The target is the molybdopterin synthase sulfur carrier subunit from Planctomycetota.

Target sequence: MKLTLEWMSQLRVAAGTALQVLDCPDGVHLTEALEQAIAELPDDRSEALRPLVLVDGRRVSALLVALDGVQVLTDGNPELRPGSTLVLSSPIAGG

Starting minibinder: SLFRGLSREERRELLRFLYRYLKRFVRFIQKHNIKFDEGDGKIYRRIFYSFLRIEDRLAVSYLLDEDDDDFELSDDEIEALEKAIDFVEKYIQ

All structures and binding effects described here are computed predictions, and none has been measured in an experiment.

## Mutant 1

If the binder carries K35Y, F48M and E55D, does its predicted binding get stronger?

Result: No, it is predicted to weaken greatly. In the starting design, loop residue K35 rests on target L73. On helix 2, F48 covers target L64, V65, A66 and Q71, while E55 hydrogen-bonds to target S9 and the I92 backbone. The mutant has no reliable placement on the target, and any of the three substitutions could be responsible.

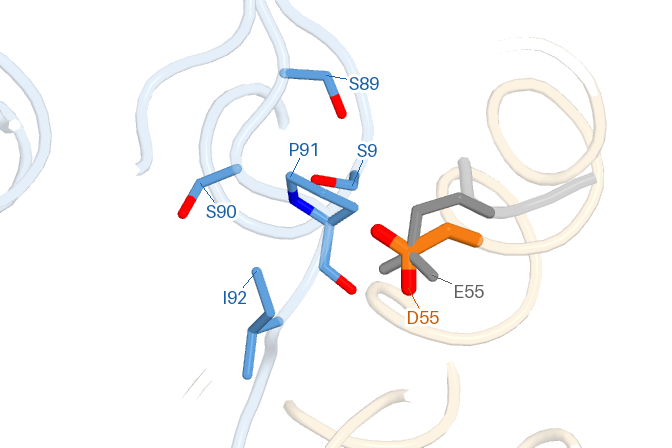
E55D near target S9, P91 and I92, with the old side chain gray, the new one orange and target residues blue. The close-ups each come from a single predicted structure, whose polar contacts are dashed; the description keeps to bonds found in a majority of the models.

## Mutant 2

Do V26A and D56N undermine what the starting design does well?

Result: Yes, predicted binding suffers badly, and no convincing complex forms. Alanine shortens the helix 1 side chain that meets target L64. Asparagine removes the charge behind D56's salt bridge with target R12. Either loss could matter.

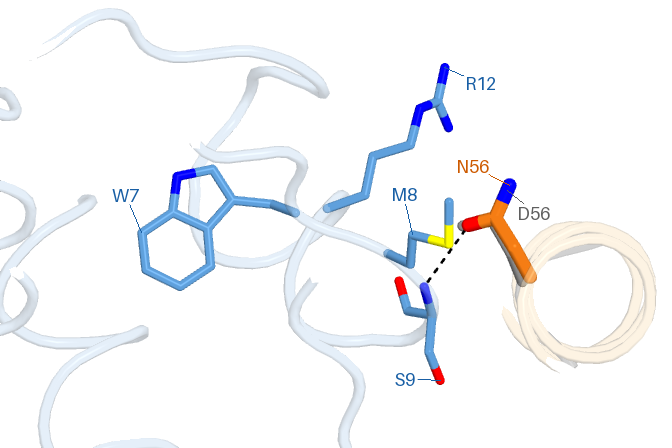
D56N beside target M8, S9 and R12.

## Mutant 3

Are N33D and R53I likely to make the binder stickier?

Result: No, it is predicted to be less sticky. Loop residue N33 hydrogen-bonds to the backbone of target T74 and D75, whereas aspartate keeps no lasting contact, perhaps because D75 repels it. On helix 2, isoleucine gives up R53's salt bridge with target E6 and only grazes M8.

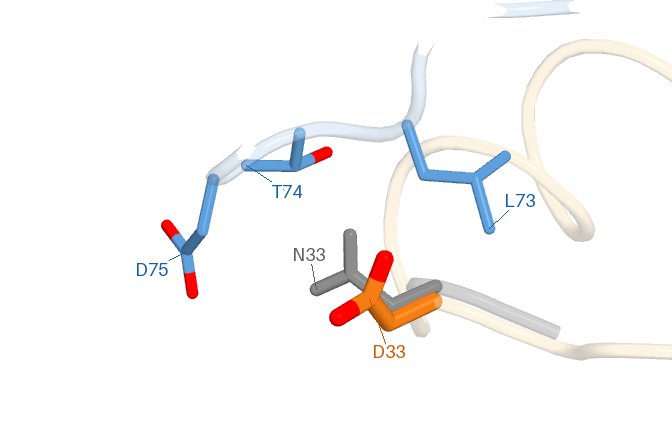
N33D beside target L73, T74 and D75.

## Mutant 4

Would R20L, F48Y and F51W disrupt binding in the model?

Result: Yes, predicted binding is severely disrupted, leaving the binder's position uncertain. Leucine cannot make R20's side-chain hydrogen bond to the backbone of target G95. F48 and F51 both lie against target L64, so enlarging them together may crowd that surface.

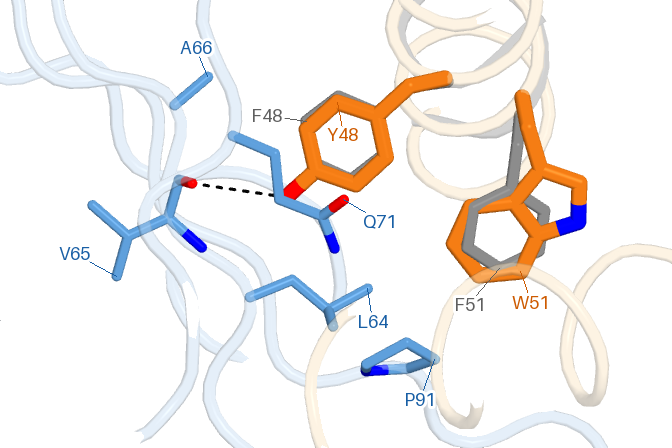
F48Y and F51W near target L64, A66, Q71 and P91.

## Mutant 5

With R53P alone, does predicted binding get stronger?

Result: No, it is expected to weaken sharply. R53 pairs with target E6 and touches M8. Isoleucine here still allows a bound arrangement in mutant 3, but proline leaves none that is credible. Lacking a backbone NH, proline probably distorts helix 2, which carries much of the interface.

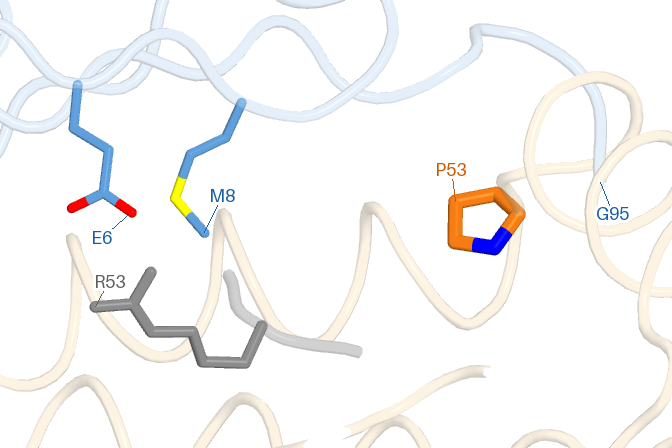
R53P laid onto the starting design's pose, near target E6 and M8.

## Mutant 6

Do Q30N and A59T undermine the starting design's hold on the target?

Result: No, they are predicted to build on it. On helix 1, the shorter N30 keeps hydrogen bonds to target Q71 and the S61 backbone but loses those to target R59 and the L63 backbone. On helix 2, T59 retains alanine's contacts with target S9 and I92 and also reaches Q10. That fuller packing may explain the gain, though neither substitution is tested alone. Both carry forward, and this mutant becomes the working design.

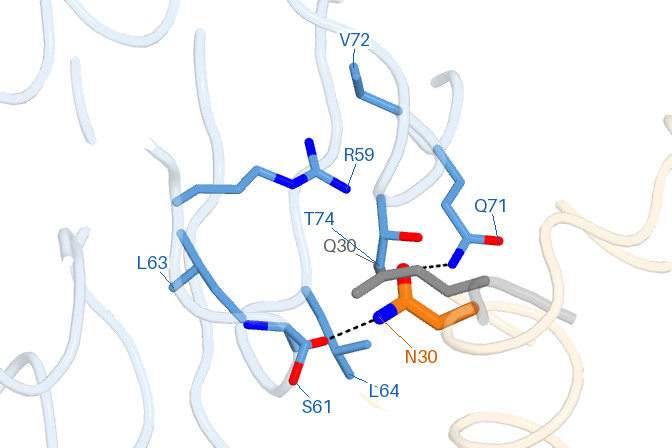
Q30N among target R59, S61, L63, Q71 and T74.

## Mutant 7

Are N30Q, K31M and R45N likely to make the working design stickier?

Result: No, predicted binding is about unchanged. Q30 recovers its bonds to target R59 and L63, and residue 31 only brushes target T74 either way. N45, on helix 2, stays against target V70 and bonds to the Q71 backbone. Meanwhile, binder Y49 loses its bond to target G69, and F51 leaves target P91. Gains and losses may cancel, and the working design stays.

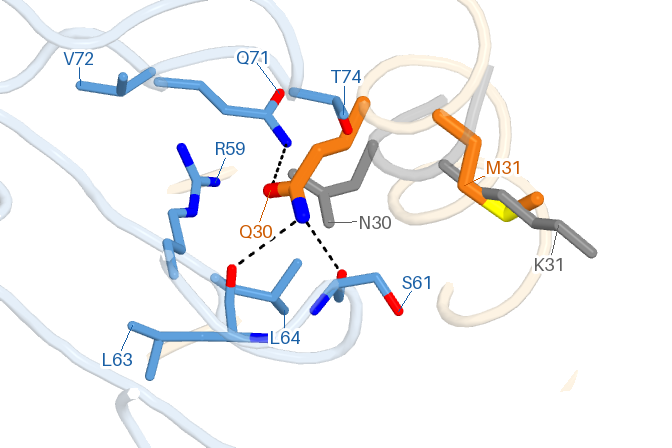
N30Q and K31M near target R59, L63, Q71 and T74.

## Mutant 8

Would N33R and R45H disrupt the modelled interaction?

Result: Yes, predicted binding declines. R33 gains a salt bridge with target D75 but gives up asparagine's bonds to the target backbone. H45 adds a bond to the backbone of target Q71, while binder N30 loses its bond to Q71 and F51 leaves target L64. An attractive charge pair does not guarantee a better design.

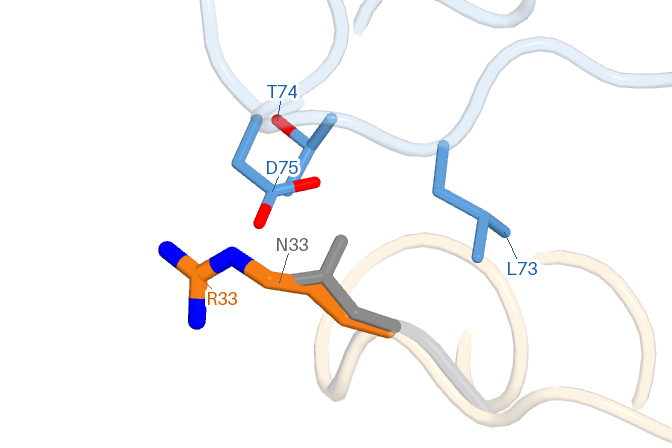
N33R beside target L73, T74 and D75.

## Mutant 9

If the working design carries only R45H, does predicted binding strengthen?

Result: No, it is predicted to weaken. Histidine again touches target V70 and bonds to the Q71 backbone, but binder Y49 loses its bond to target G69. As in mutant 8, F51 parts from target L64, suggesting that the ring unsettles neighbouring packing.

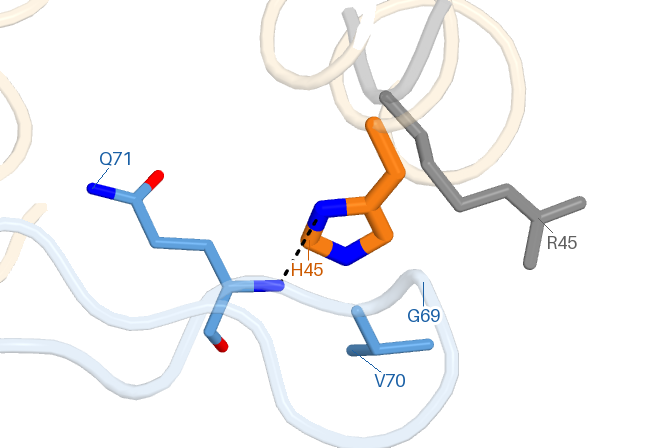
R45H beside target G69, V70 and Q71.

## Mutant 10

Does T59S undermine what the working design does well?

Result: Yes, it lowers predicted binding. Serine still touches target S9 and I92 but no longer reaches Q10. It retains threonine's hydroxyl and lacks its methyl, so that methyl probably supplies useful packing.

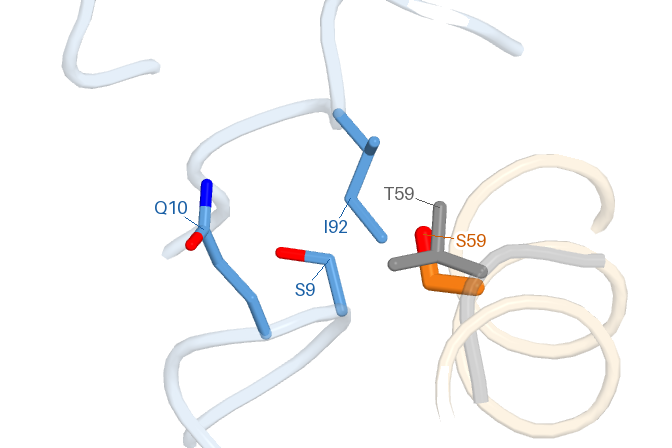
T59S among target S9, Q10 and I92.

## Mutant 11

Is K35E likely to make the binder stickier?

Result: No, it is expected to be less sticky. Both side chains rest on target L73, so the contacts do not explain the drop. Negative charge may be unwelcome on this loop, which passes the target's acidic D75.

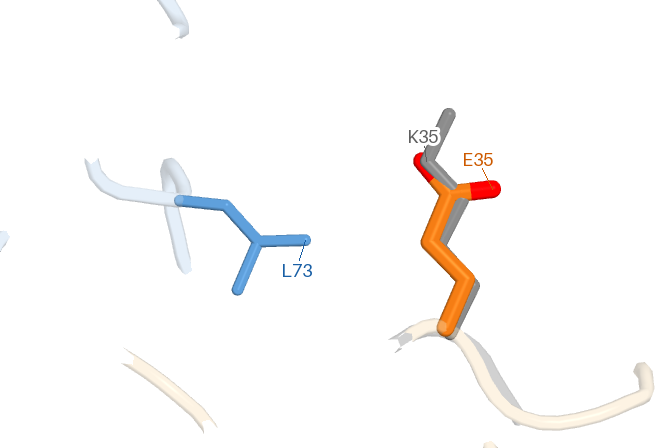
K35E beside target L73.

## Mutant 12

Would K35V and F48Q disrupt the computed binding?

Result: Yes, predicted binding falls steeply, with no dependable docking. Valine shortens the side chain that reaches target L73. Glutamine puts a polar amide where F48's ring covers target L64 and A66, probably a poor match for these greasy residues, although the two effects cannot be separated.

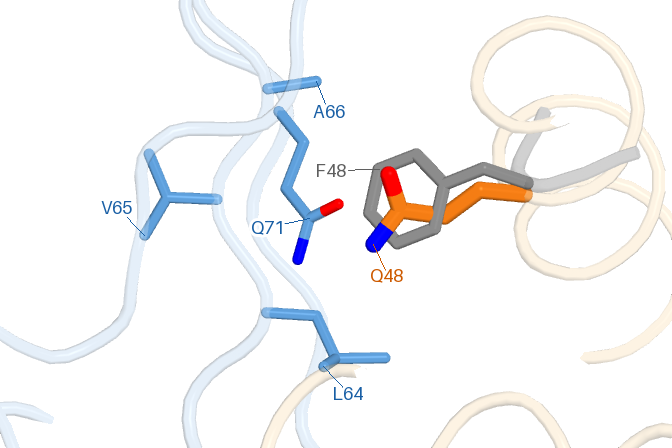
F48Q facing target L64, A66 and Q71.

## Mutant 13

With F48S and T59S, does predicted binding get stronger?

Result: No, it is predicted to become far weaker, and the binder finds no clear position. T59S alone costs less and preserves the complex, which points to F48S for the additional damage. Serine is probably too small and polar to cover target L64 and A66.

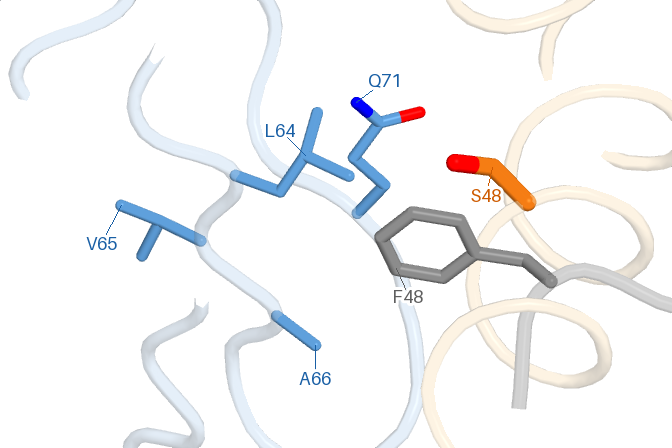
F48S facing target L64, A66 and Q71.

## Mutant 14

Do R45Q and F51Y undermine the working design?

Result: No, the mutant keeps pace in predicted binding. Q45 stays on target V70 and bonds to the Q71 backbone, while Y51 keeps target L64 but leaves P91. Binder R53 loses its salt bridge to target E6, so that bridge may be dispensable. Neither substitution is carried forward.

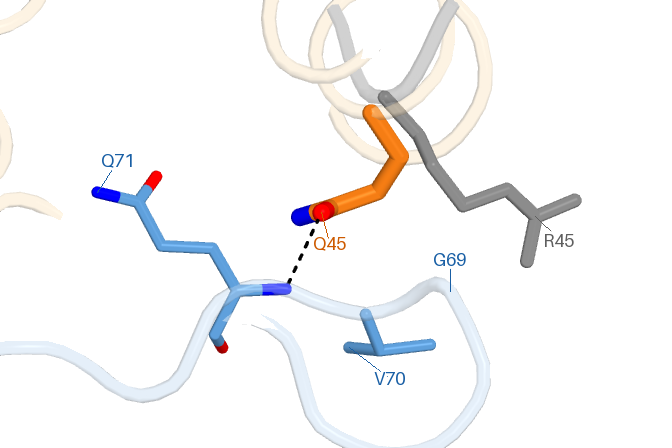
R45Q beside target G69, V70 and Q71.

## Mutant 15

Are R27E, N33D and Y62H likely to make the binder stickier?

Result: No, it is predicted to be much less sticky. Residue 27, on helix 1, hardly meets the target before or after. D33 bonds to target T74 but sits near the like charge of D75. On helix 2, H62 loses tyrosine's packing against target I92, and binder R53 and T59 also shed contacts. Repulsion and lost packing may both contribute.

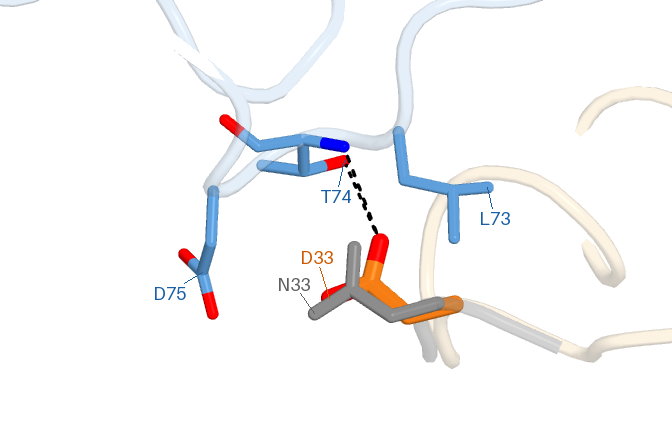
N33D near target L73, T74 and D75.

## Mutant 16

Would R45A, R53E and E79D disrupt binding in the prediction?

Result: Yes, predicted binding drops. A45 only skims target V70, which arginine rests against. E53 cannot form a salt bridge with the equally negative target E6, and it scarcely reaches M8. Residue 79, on helix 3, has no lasting target contact in either form, making the other two substitutions likelier causes.

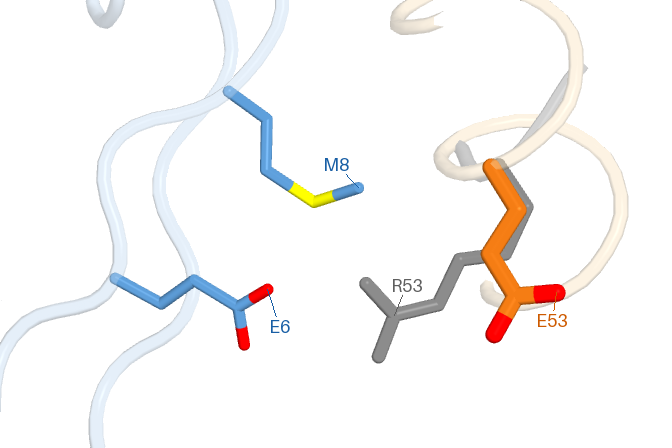
R53E near target E6 and M8.

## Mutant 17

If the binder carries F48L, does its predicted binding get stronger?

Result: No, it is predicted to weaken drastically, and no trustworthy complex remains. Leucine is hydrophobic too, but it apparently cannot replace the broad, flat ring lying across target L64, A66 and Q71. This single substitution suggests that shape matters here as well as greasiness.

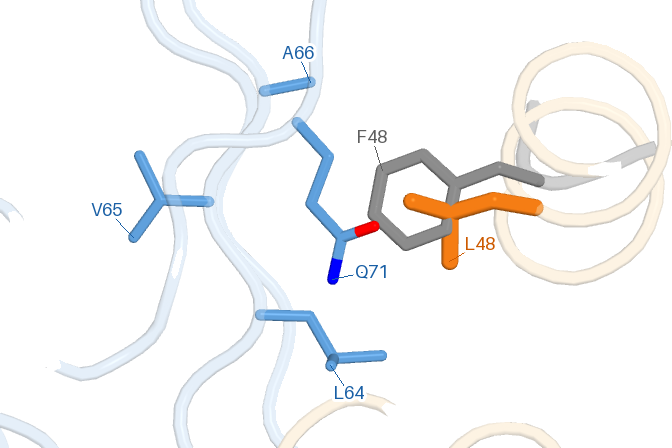
F48L facing target L64, A66 and Q71.

## Mutant 18

Do R20G, K35R and E55H undermine what the working design does well?

Result: No, they build on it, with a large predicted gain. The binder shifts on the target. G20 gives up what is by now a marginal contact with target G95, and residue 35 moves from target L73 to V70. H55 loses glutamate's bond to target S9 but lies against P91 and I92 and bonds to the I92 backbone.

Helix 1 now engages the target's tail, with binder R12 on G94, L15 on I92 and Y19 on P91, while binder K23 and N30 lose contacts. The new placement may explain the gain, but no single substitution can be credited. All three enter the working design.

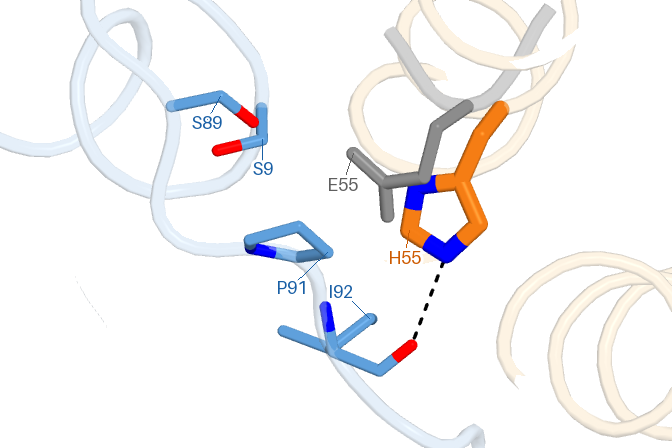
E55H near target S9, P91 and I92.

## Mutant 19

Is Y19W likely to make the working design stickier?

Result: Yes, it is predicted to be stickier. Y19 lies along target P91, I92 and A93, whereas the larger tryptophan spans L64, S89, S90 and P91, plausibly covering more hydrophobic surface. Binder L15 and L22 lose contacts with the target's tail, but binder R12 gains hydrogen bonds to the backbone of target A93 and G95. The substitution is kept.

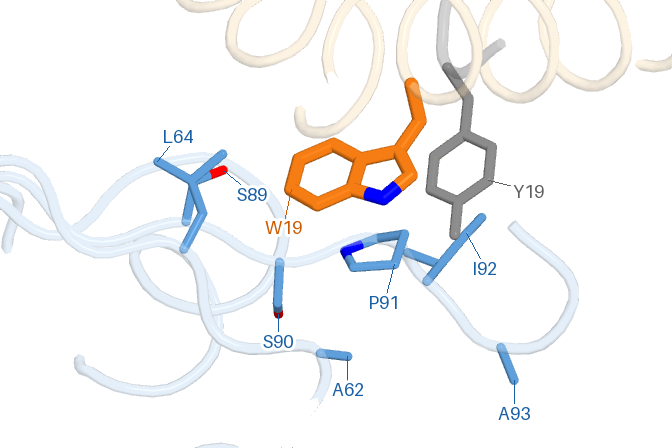
Y19W among target L64, S89, S90, P91 and I92.

## The resulting design

Mutant 19 is the best design overall, combining Y19W, R20G, Q30N, K35R, E55H and A59T. Its interface is modelled with confidence, and its predicted binding is far better than the starting design's.

Final sequence: SLFRGLSREERRELLRFLWGYLKRFVRFINKHNIRFDEGDGKIYRRIFYSFLRIHDRLTVSYLLDEDDDDFELSDDEIEALEKAIDFVEKYIQ

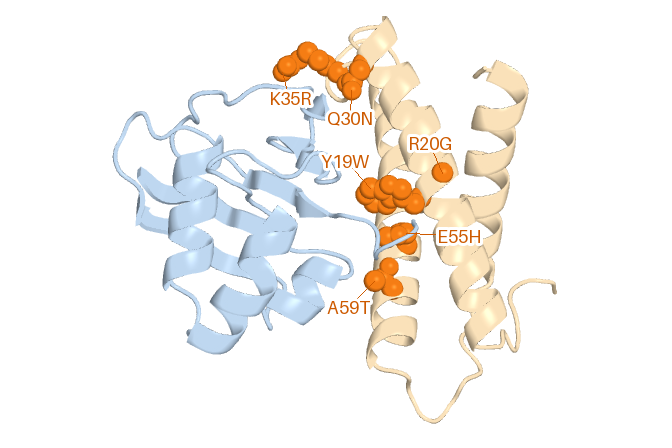
The final complex, with the target pale blue, the binder pale orange and side chains that differ from the start as orange spheres.

## What this target wants

The predictions favor hydrophobic cover over target L64, A66 and V72. Phenylalanine at binder position 48 appears central, since every mutant replacing it fares far worse. Tryptophan at 19 links target L64 to P91, with binder L22, V26 and F36 extending the cover. F36 also makes a backbone hydrogen bond with target V70.

At the target's tail, the final model uses hydrogen-bond donors, binder R12 and R16, against the backbone of A93 to G95, while binder Y62 and L63 pack on I92. Along helix 2, it places L52 on target M8 and the acidic D56 against target R12. Threonine is favored over serine at binder position 59, beside target S9 and Q10.

The predictions argue against proline at binder position 53, histidine at 45, glutamate at 35 and, less certainly, aspartate at 33. They favor positions 20, 35 and 55 as G, R and H, tested only as a set. Extra hydrogen bonds or salt bridges are not enough in themselves, particularly when nearby packing is lost.